Engineer: The target is a DUF4352 domain-containing protein from Betaproteobacteria, possibly a single domain of it.

Its sequence: MGHEHQTLIALAAALAVGGAAAQPTTTLPEGEKSLVAVTRDGQKTRIGTVSFRVVDGGQAAFRVQMDRAVMSDHFLSMREFKCLPAAQEISCFVPYPYKNPGTVSATDFGWLEHNLLFFFKQPADFGAKLWNGIIFKFTQTPTGLVGKPQAVDLNLIGVPPDSLNEPPYGPFQRDDFAPGARWVQELRIE

The starting design, a 66-residue minibinder: PSPAEAREQARLRREIVRLAREIREKYPDSPQAEQARLIEKLVKSNPGMPPELLEAKIVRLEKLLQ

Here is the predicted structure of the unmutated complex.
């Protein structure tokens, strides 16, 4: 009764001029959110948290934290990585190694995306697979952020960038995977 | 890289060359042709690029042909 009327009103408001565009540009994430991996089998696993704190200038500072109980420690190529284990494909979190703003705006999640880098590998493969990088392209939804996987070469950030204030993976440095190519089909922040 | 990985890389690299040529023929002097040229150059400059990244480049090239 009230839900259906509220839904129709909200749908009508969303159909109003610029509803989708205006809503994302005026909405900043705030508070502690679950970081959820959705795998090819449809299962959802909370792999960590992302917290947001609104700051001046229409931005929110973020902090990413992996769940140590869910993410296994792997020692690969002389470095420890937090990895989501799976027989199908292991996905290992790669902390961004350089100083960066650590903020997002309502229309630009680039720095959050760069702080949620992964690589993927087969369980039997030896070492870190820095060629096999994943960056998740985030978009806003009514329930939070949804990130779709894109291919990146993590070797690009093996040396410091010329500018620490510009994210290195722009549109030409990242490509969509074929549908179903990755075990982790999306990340959700909700 | 393993022998199986090397064979797969060679196959995917041939496909990239084929798609890039088709883009240049279909869309000469276009932004799509310039992107295809840059992708081909990047792939040639990185002989160690694994099959998974080569496949993602193929996806981009296929979209450019559409």
């Amino acid at each position: 009764m009230g839900h259906e009327h509220q839904t129709l009103i909200a749908l009508a408001a969303a159909l109003a001029v610029g509803g989708a565009a205006a809503q994302p540009t005026t909405t900043l994430p705030e508070g502690e959110k679950s970081l959820v991996a959705v795998t090819r089998d449809g299962q959802k696993t909370r792999i960590g948290t992302v917290s947001f704190r609104v700051v001046d200038g229409g931005q929110a500072a973020f902090r990413v934290q992996m769940d140590r109980a869910v993410m296994s420690d792997h020692f690969l190529s002389m470095r420890e990585f937090k990895c989501l284990p799976a027989a199908q494909e292991i996905s290992c979190f790669v902390p961004y190694p350089y100083k960066n703003p650590g903020t997002v705006s309502a229309t630009d999640f680039g720095w959050l995306e760069h702080n949620l880098l992964f690589f993927f590998k087969q369980p039997a493969d030896f070492g870190a697979k820095l060629w096999n990088g994943i960056i998740f392209k985030f978009t806003q939804t009514p329930t939070g952020l949804v990130g779709k996987p894109q291919a990146v070469d993590l070797n690009l950030i093996g040396v410091p960038p010329d500018s620490l204030n510009e994210p290195p993976y722009g549109p030409f440095q990242r490509d969509d995977f074929a549908p179903g190519a990755r075990w982790v089909q999306e990340l959700r922040i909700e | 890289p393993s022998p199986a990985e090397a064979r797969e890389q060679a196959r995917l690299r041939r496909e990239i060359v084929r798609l890039a040529r088709e883009i240049r023929e279909k869309y000469p002097d276009s932004p799509q042709a310039e992107q295809a040229r840059l992708i081909e150059k990047l792939v040639k400059s990185n002989p160690g690029m694994p099959p998974e990244l080569l496949e993602a480049k193929i996806v981009r090239l296929e979209k450019l042909l559409q």

What is the site like?

Analyst: It is mostly loops, with the target's aromatic Phe120 and Trp131 in one part and its acidic Asp175 and Asp176 in another. The binder meets them with helix 3 and the preceding loop. All structures and effects on binding here are computed estimates, untested by experiment. Every replacement is in the binder, and residues numbered above 100 are the target's.

Engineer: The first trial puts asparagine in place of both Pro50, a loop residue resting on Trp131, and Arg60 in helix 3, which salt-bridges Asp175 and hydrogen-bonds to the backbone of Pro171 and Arg174. How's binding affected?

Analyst: Negatively, by prediction, so the starting design remains the reference, the best so far on which each trial builds. The variant has no reliable placement. Asparagine lacks arginine's reach and charge, though losing proline may also matter.

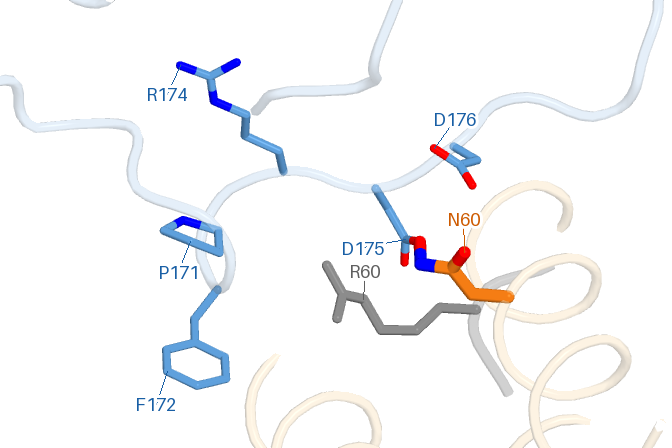
Asparagine in place of Arg60, with the old side chain gray, the new one orange, and target residues including Pro171, Arg174 and Asp175 blue. Here and below, any dashes link polar atoms that lie close in one sampled model; the discussion ignores those that don't recur across predictions.

Engineer: Next come tyrosine in place of Leu42, which makes no steady target contact from helix 2, and alanine in place of Met49, a loop residue against Trp131. Does that raise, lower or preserve binding?

Analyst: It raises predicted binding greatly, and both replacements enter the reference. Tyr42 lies against the target's Asp153 and hydrogen-bonds to it, which leucine's side chain cannot do. Ala49 only grazes Trp131, and the binder's Leu53 loses its packing there. The new bond plausibly helps, but neither replacement can take sole credit.

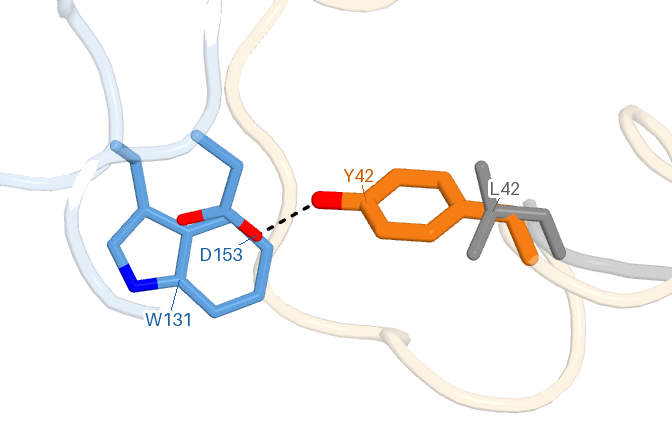
Tyrosine in place of Leu42, with target Trp131 and Asp153.

Engineer: Now take asparagine in place of Gln35, which in the reference meets Phe172 from helix 2, and tyrosine in place of Leu53, which brushes Trp131, Ala151 and Asp153 from helix 3. Weaker or stronger?

Analyst: Much weaker, as modeled, with no dependable bound arrangement. The shorter amide may miss Phe172, or the tyrosine ring may crowd the interface.

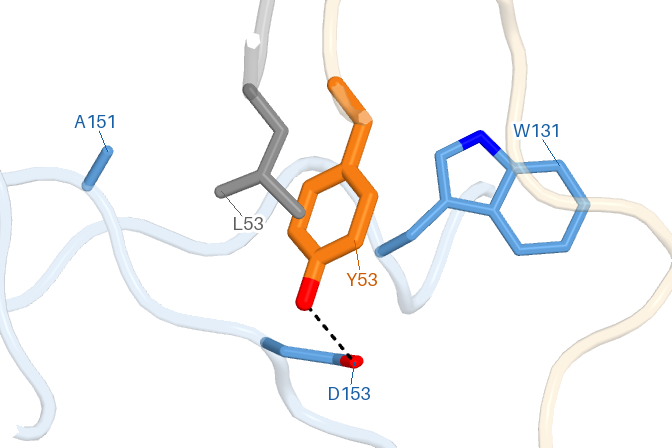
Tyrosine in place of Leu53, with target Trp131, Ala151 and Asp153.

Engineer: The loop's Gly48 lightly touches Trp131. Is binding gained or reduced with leucine in its place?

Analyst: Reduced, in the prediction. Leu48 does settle against Trp131, so the contacts don't explain the loss. Glycine may allow a loop shape that is harder for other residues to adopt.

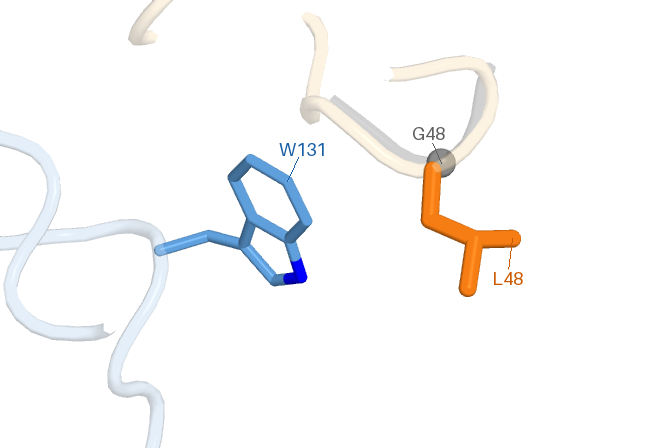
Leucine in place of Gly48, with target Trp131.

Engineer: Consider valine in place of Ile39, a helix 2 residue without lasting target contact, and leucine in place of Ala56, which skims Ala151, Asp175 and Asp176 from helix 3. Should the pair be avoided?

Analyst: Yes, predicted binding drops sharply. Val39 stays clear of the target, while Leu56 presses on Asp175 and Phe177. Arg60 gains a hydrogen bond to Phe172's backbone, but the binder's Glu52 comes off Phe120 and its Val59 off Ala178. Added bulk may be shifting helix 3.

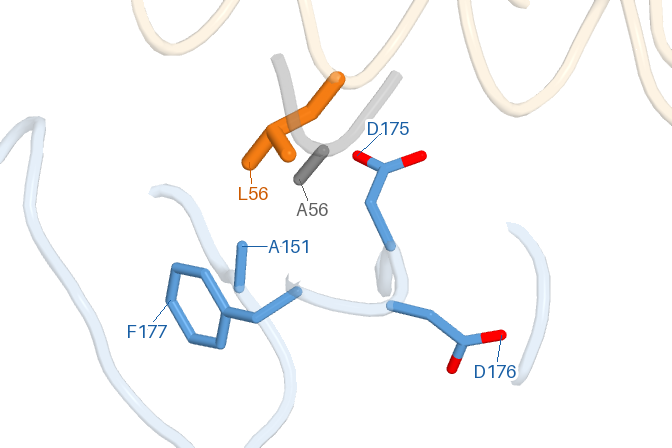
Leucine in place of Ala56, with target Ala151, Asp175, Asp176 and Phe177.

Engineer: Can valine in place of the noncontacting Ile39, on its own, out-bind the reference?

Analyst: Yes, it is predicted to, and Val39 is carried forward. It still has no steady target contact, but Leu53 regains its packing against Trp131, perhaps because the smaller residue lets the helices settle differently. This also points to Leu56 as the previous trial's problem.

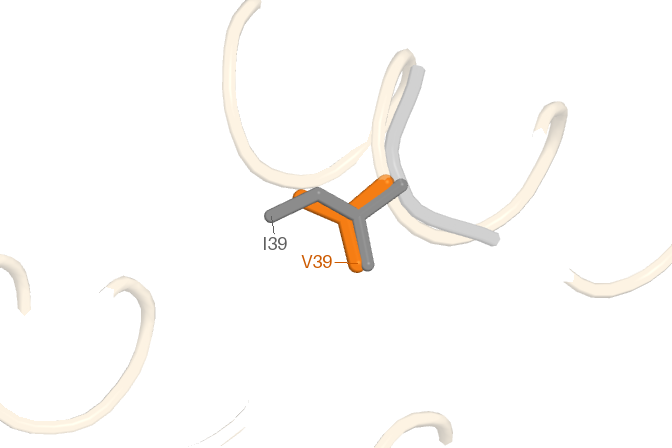
Valine in place of Ile39, with no target residue near enough to draw.

Engineer: How's binding affected by lysine in place of Tyr42, the hydrogen-bond partner of Asp153, and phenylalanine in place of Glu52, which leans on Phe120 from helix 3?

Analyst: Very negatively, in the model, and no trustworthy complex emerges. Lysine could in principle pair with aspartate, but it lacks tyrosine's flat packing surface. Phenylalanine may also be too bulky beside Phe120.

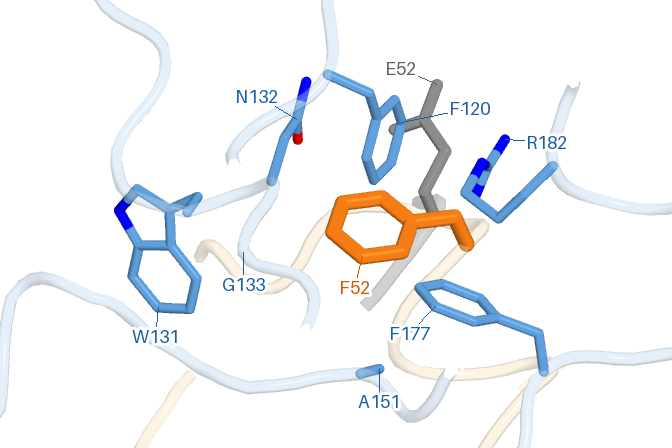
Phenylalanine in place of Glu52, with target residues including Phe120, Trp131 and Arg182.

Engineer: Take tryptophan in place of Ala49, which now sits against Trp131, and tyrosine in place of Arg60, which holds Asp175 and the nearby backbone. Do they raise, lower or preserve binding?

Analyst: They lower expected binding greatly, leaving the binder's position uncertain. Tyrosine cannot form the salt bridge, and tryptophan may overfill the space beside Trp131.

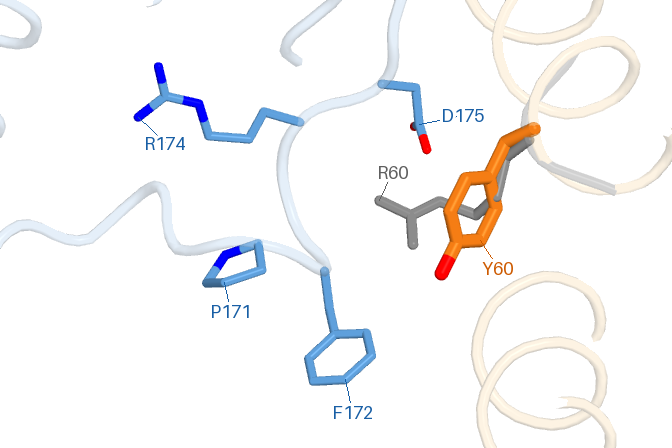
Tyrosine in place of Arg60, overlaid on the reference pose, with target Pro171, Phe172, Arg174 and Asp175.

Engineer: Next are asparagine in place of Gly48, which grazes Trp131, and arginine in place of Lys63, which salt-bridges Asp176 from helix 3. Weaker or stronger?

Analyst: Weaker, by prediction. Asn48 still only grazes Trp131, and Arg63 keeps the bridge while adding packing against Asp176. These contacts leave the decline unexplained, though it again fits a loop that prefers glycine.

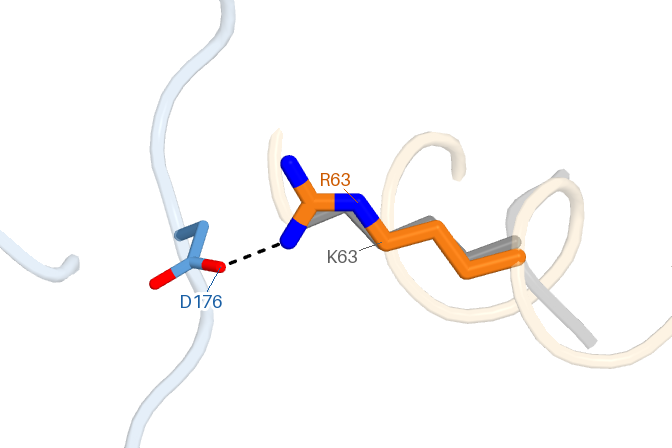
Arginine in place of Lys63, with target Asp176.

Engineer: Asn46, in the binder's loop, lies against Trp131. Is binding gained or reduced with leucine in its place?

Analyst: Greatly reduced, as computed, with no convincing fit to the target. Leucine is similar in size, which suggests that asparagine's polar amide or its backbone preferences matter here, even beside an aromatic ring.

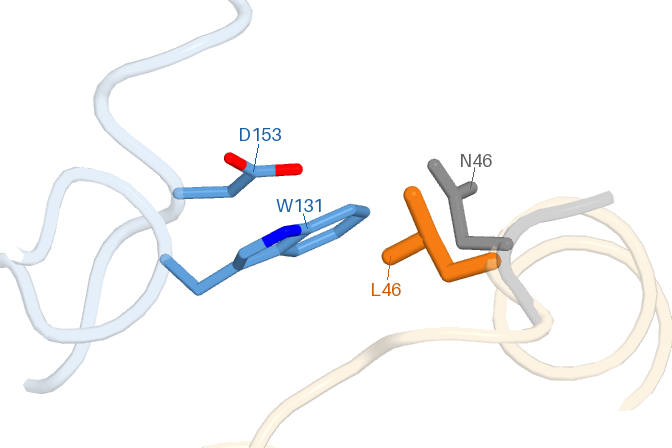
Leucine in place of Asn46, overlaid on the reference pose, with target Trp131 and Asp153.

Engineer: What about glycine in place of Asn46, at Trp131, with lysine in place of Arg60, at Asp175 and the target backbone? Should that be avoided?

Analyst: Yes, modeled binding falls steeply, and no contacts can be reliably assigned. Glycine removes a packing side chain. Lysine keeps the charge but lacks arginine's branched head, which can donate hydrogen bonds to several partners. Either loss could be responsible.

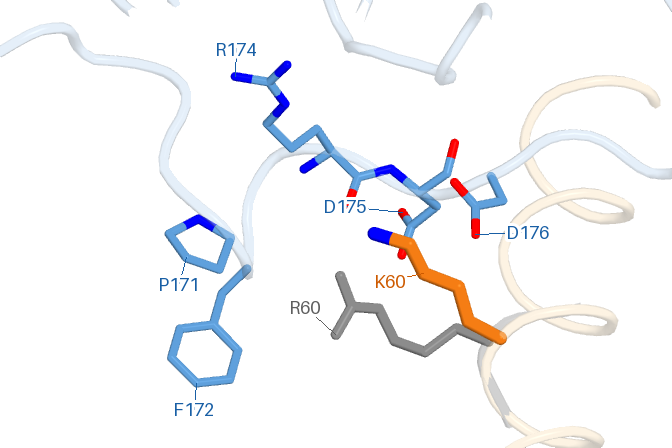
Lysine in place of Arg60, overlaid on the reference pose, with target residues including Pro171, Arg174 and Asp175.

Engineer: Now try methionine in place of Ala49, which rests on Trp131, and arginine in place of Lys63, the partner of Asp176. Can this variant out-bind the reference?

Analyst: No, it is predicted to fall far short. Both positions keep their partners, and Leu53 gains packing with Ala151, as Arg60 does with Phe172. However, Gln35 no longer packs against Phe172, nor Tyr42 against Asp153. The larger side chains may shift how helix 2 meets the target.

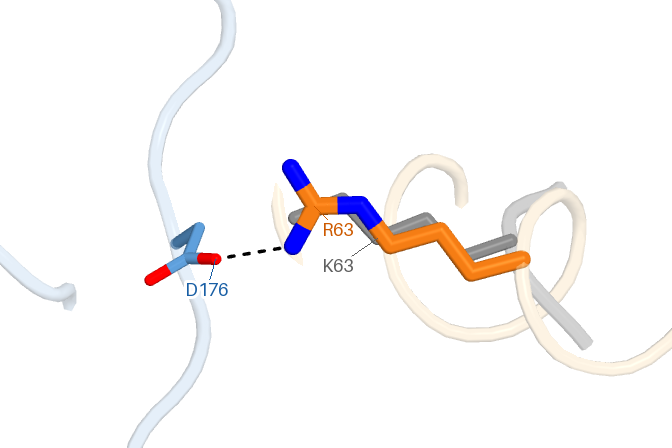
Arginine in place of Lys63, with target Asp176.

Engineer: How's binding affected by valine in place of Pro50, which contacts Trp131, and leucine in place of Arg60, which bonds to Pro171, Arg174 and Asp175?

Analyst: Very negatively, in the prediction, with no clear docking position. Leucine's side chain can make none of those polar bonds, and valine may loosen a loop that proline stiffens.

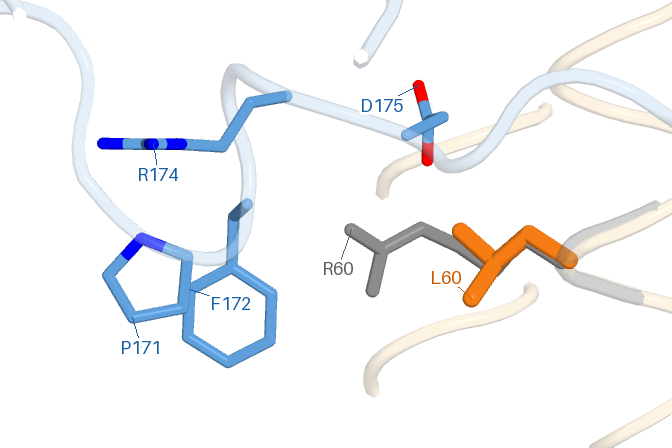
Leucine in place of Arg60, overlaid on the reference pose, with target Pro171, Phe172, Arg174 and Asp175.

Engineer: Take asparagine in place of Glu52, against Phe120, and histidine in place of Leu53, against Trp131. Do they raise, lower or preserve binding?

Analyst: They lower computed binding substantially. Asn52 keeps Phe120 and hydrogen-bonds to Asn132. His53 bonds to Trp131's backbone and nestles against Trp131, Val152 and Asp153. The contacts alone don't account for this. Burying polar groups may cost more than the new bonds repay, or glutamate's charge may matter.

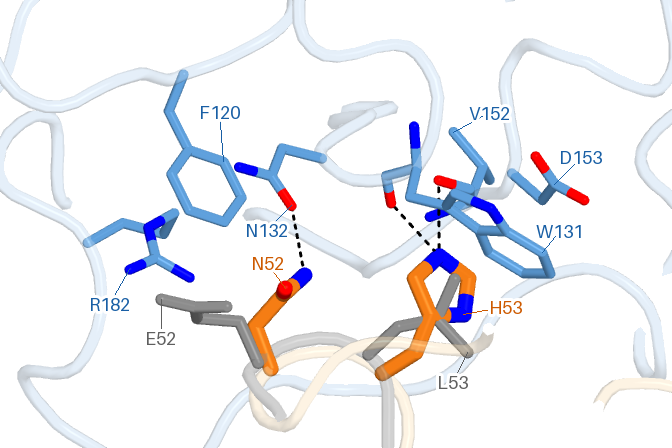
Histidine in place of Leu53 and asparagine in place of Glu52, with target residues including Phe120, Trp131 and Asn132.

Engineer: Next are tyrosine in place of Asn46 and proline in place of Ala49. Both old residues lie against Trp131. Weaker or stronger?

Analyst: Far weaker, as predicted, and the bound geometry is unresolved. A large ring or a constrained backbone could each distort the loop around Trp131.

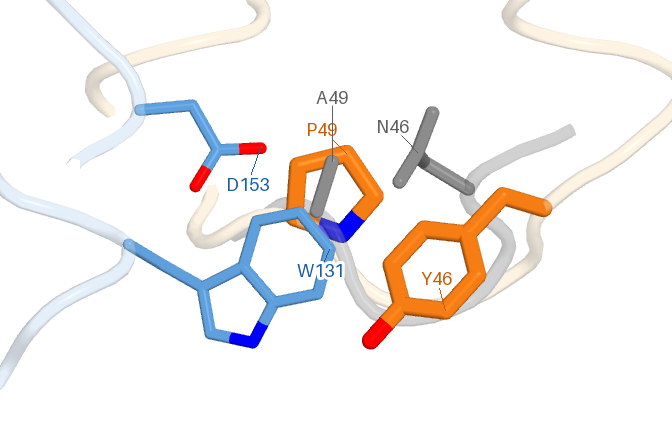
Tyrosine in place of Asn46 and proline in place of Ala49, overlaid on the reference pose, with target Trp131 and Asp153.

Engineer: Is binding gained or reduced with arginine in place of Gln35, which meets Phe172, and leucine in place of Asn46, which meets Trp131?

Analyst: Sharply reduced, in the model, with no reliable placement. Leu46 alone does the same, so little can be inferred about Arg35.

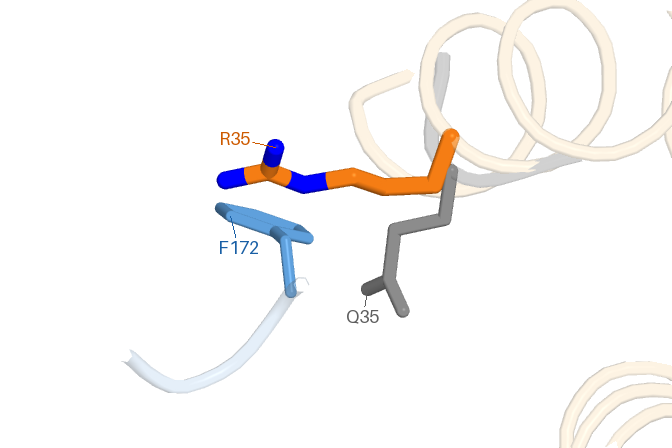
Arginine in place of Gln35, overlaid on the reference pose, with target Phe172.

Engineer: Consider leucine in place of both Tyr42, which bonds to Asp153, and Lys57, which salt-bridges Asp175 from helix 3. Should that be avoided?

Analyst: Yes, expected binding drops heavily, and the complex is too uncertain to read. Two target aspartates would each lose a polar partner, a plausible cost that can't be apportioned between the replacements.

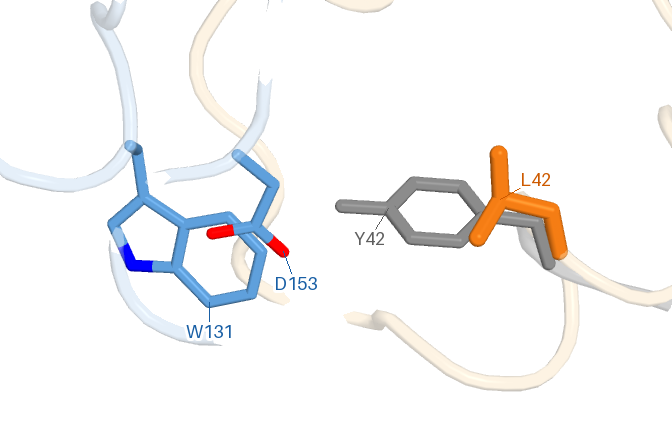
Leucine in place of Tyr42, overlaid on the reference pose, with target Trp131 and Asp153.

Engineer: With isoleucine in place of Gln35, which rests against Phe172, can the binder out-bind the reference?

Analyst: No, its predicted binding falls far short. Ile35 scarcely reaches Phe172, although Arg60 now packs there. Glutamine's longer, flexible side chain probably suits that gap better than one branched near the backbone.

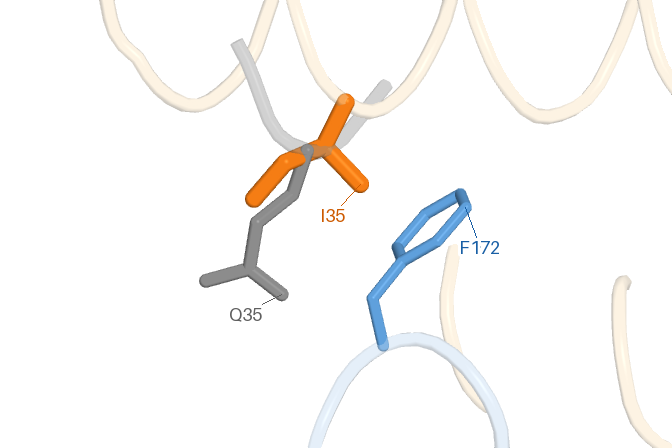
Isoleucine in place of Gln35, with target Phe172.

Engineer: Which design is best overall?

Analyst: The one with valine in place of Ile39, tyrosine in place of Leu42 and alanine in place of Met49. It is predicted to bind far better than the start, with a confidently modeled interface.

Its sequence: PSPAEAREQARLRREIVRLAREIREKYPDSPQAEQARLVEKYVKSNPGAPPELLEAKIVRLEKLLQ

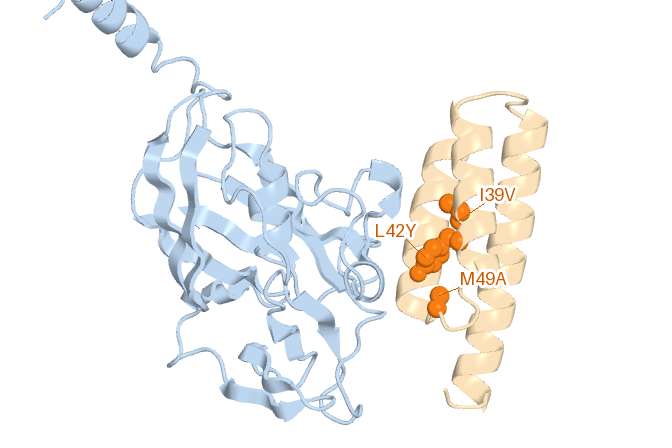
The whole final complex, with the target pale blue, the binder pale orange and the side chains that differ from the start as orange spheres.

Engineer: What does this target want from a binder?

Analyst: The predictions favor compact packing around the target's Trp131, supplied by the binder's Asn46, Ala49, Pro50 and Leu53, with Gly48 kept in the loop. They also favor polar partners for the target's aspartates: a hydrogen-bonding ring, Tyr42, for Asp153, and positive charges, Lys57 and Arg60 for Asp175 and Lys63 for Asp176. Arg60 holds the target backbone too, though it is only ever replaced alongside another residue. Gln35, Glu52 and Val59 add packing against Phe172, Phe120 and Ala178 respectively, while Val39 appears to help indirectly.

The predictions disfavor leucine at binder positions 46, 48 and 56, and isoleucine at 35. Paired replacements also argue, less directly, against enlarging Ala49, putting a polar ring at 53, or giving up Tyr42 or Arg60. Extra contacts alone are a poor guide, since several variants add them and are still predicted to bind more weakly.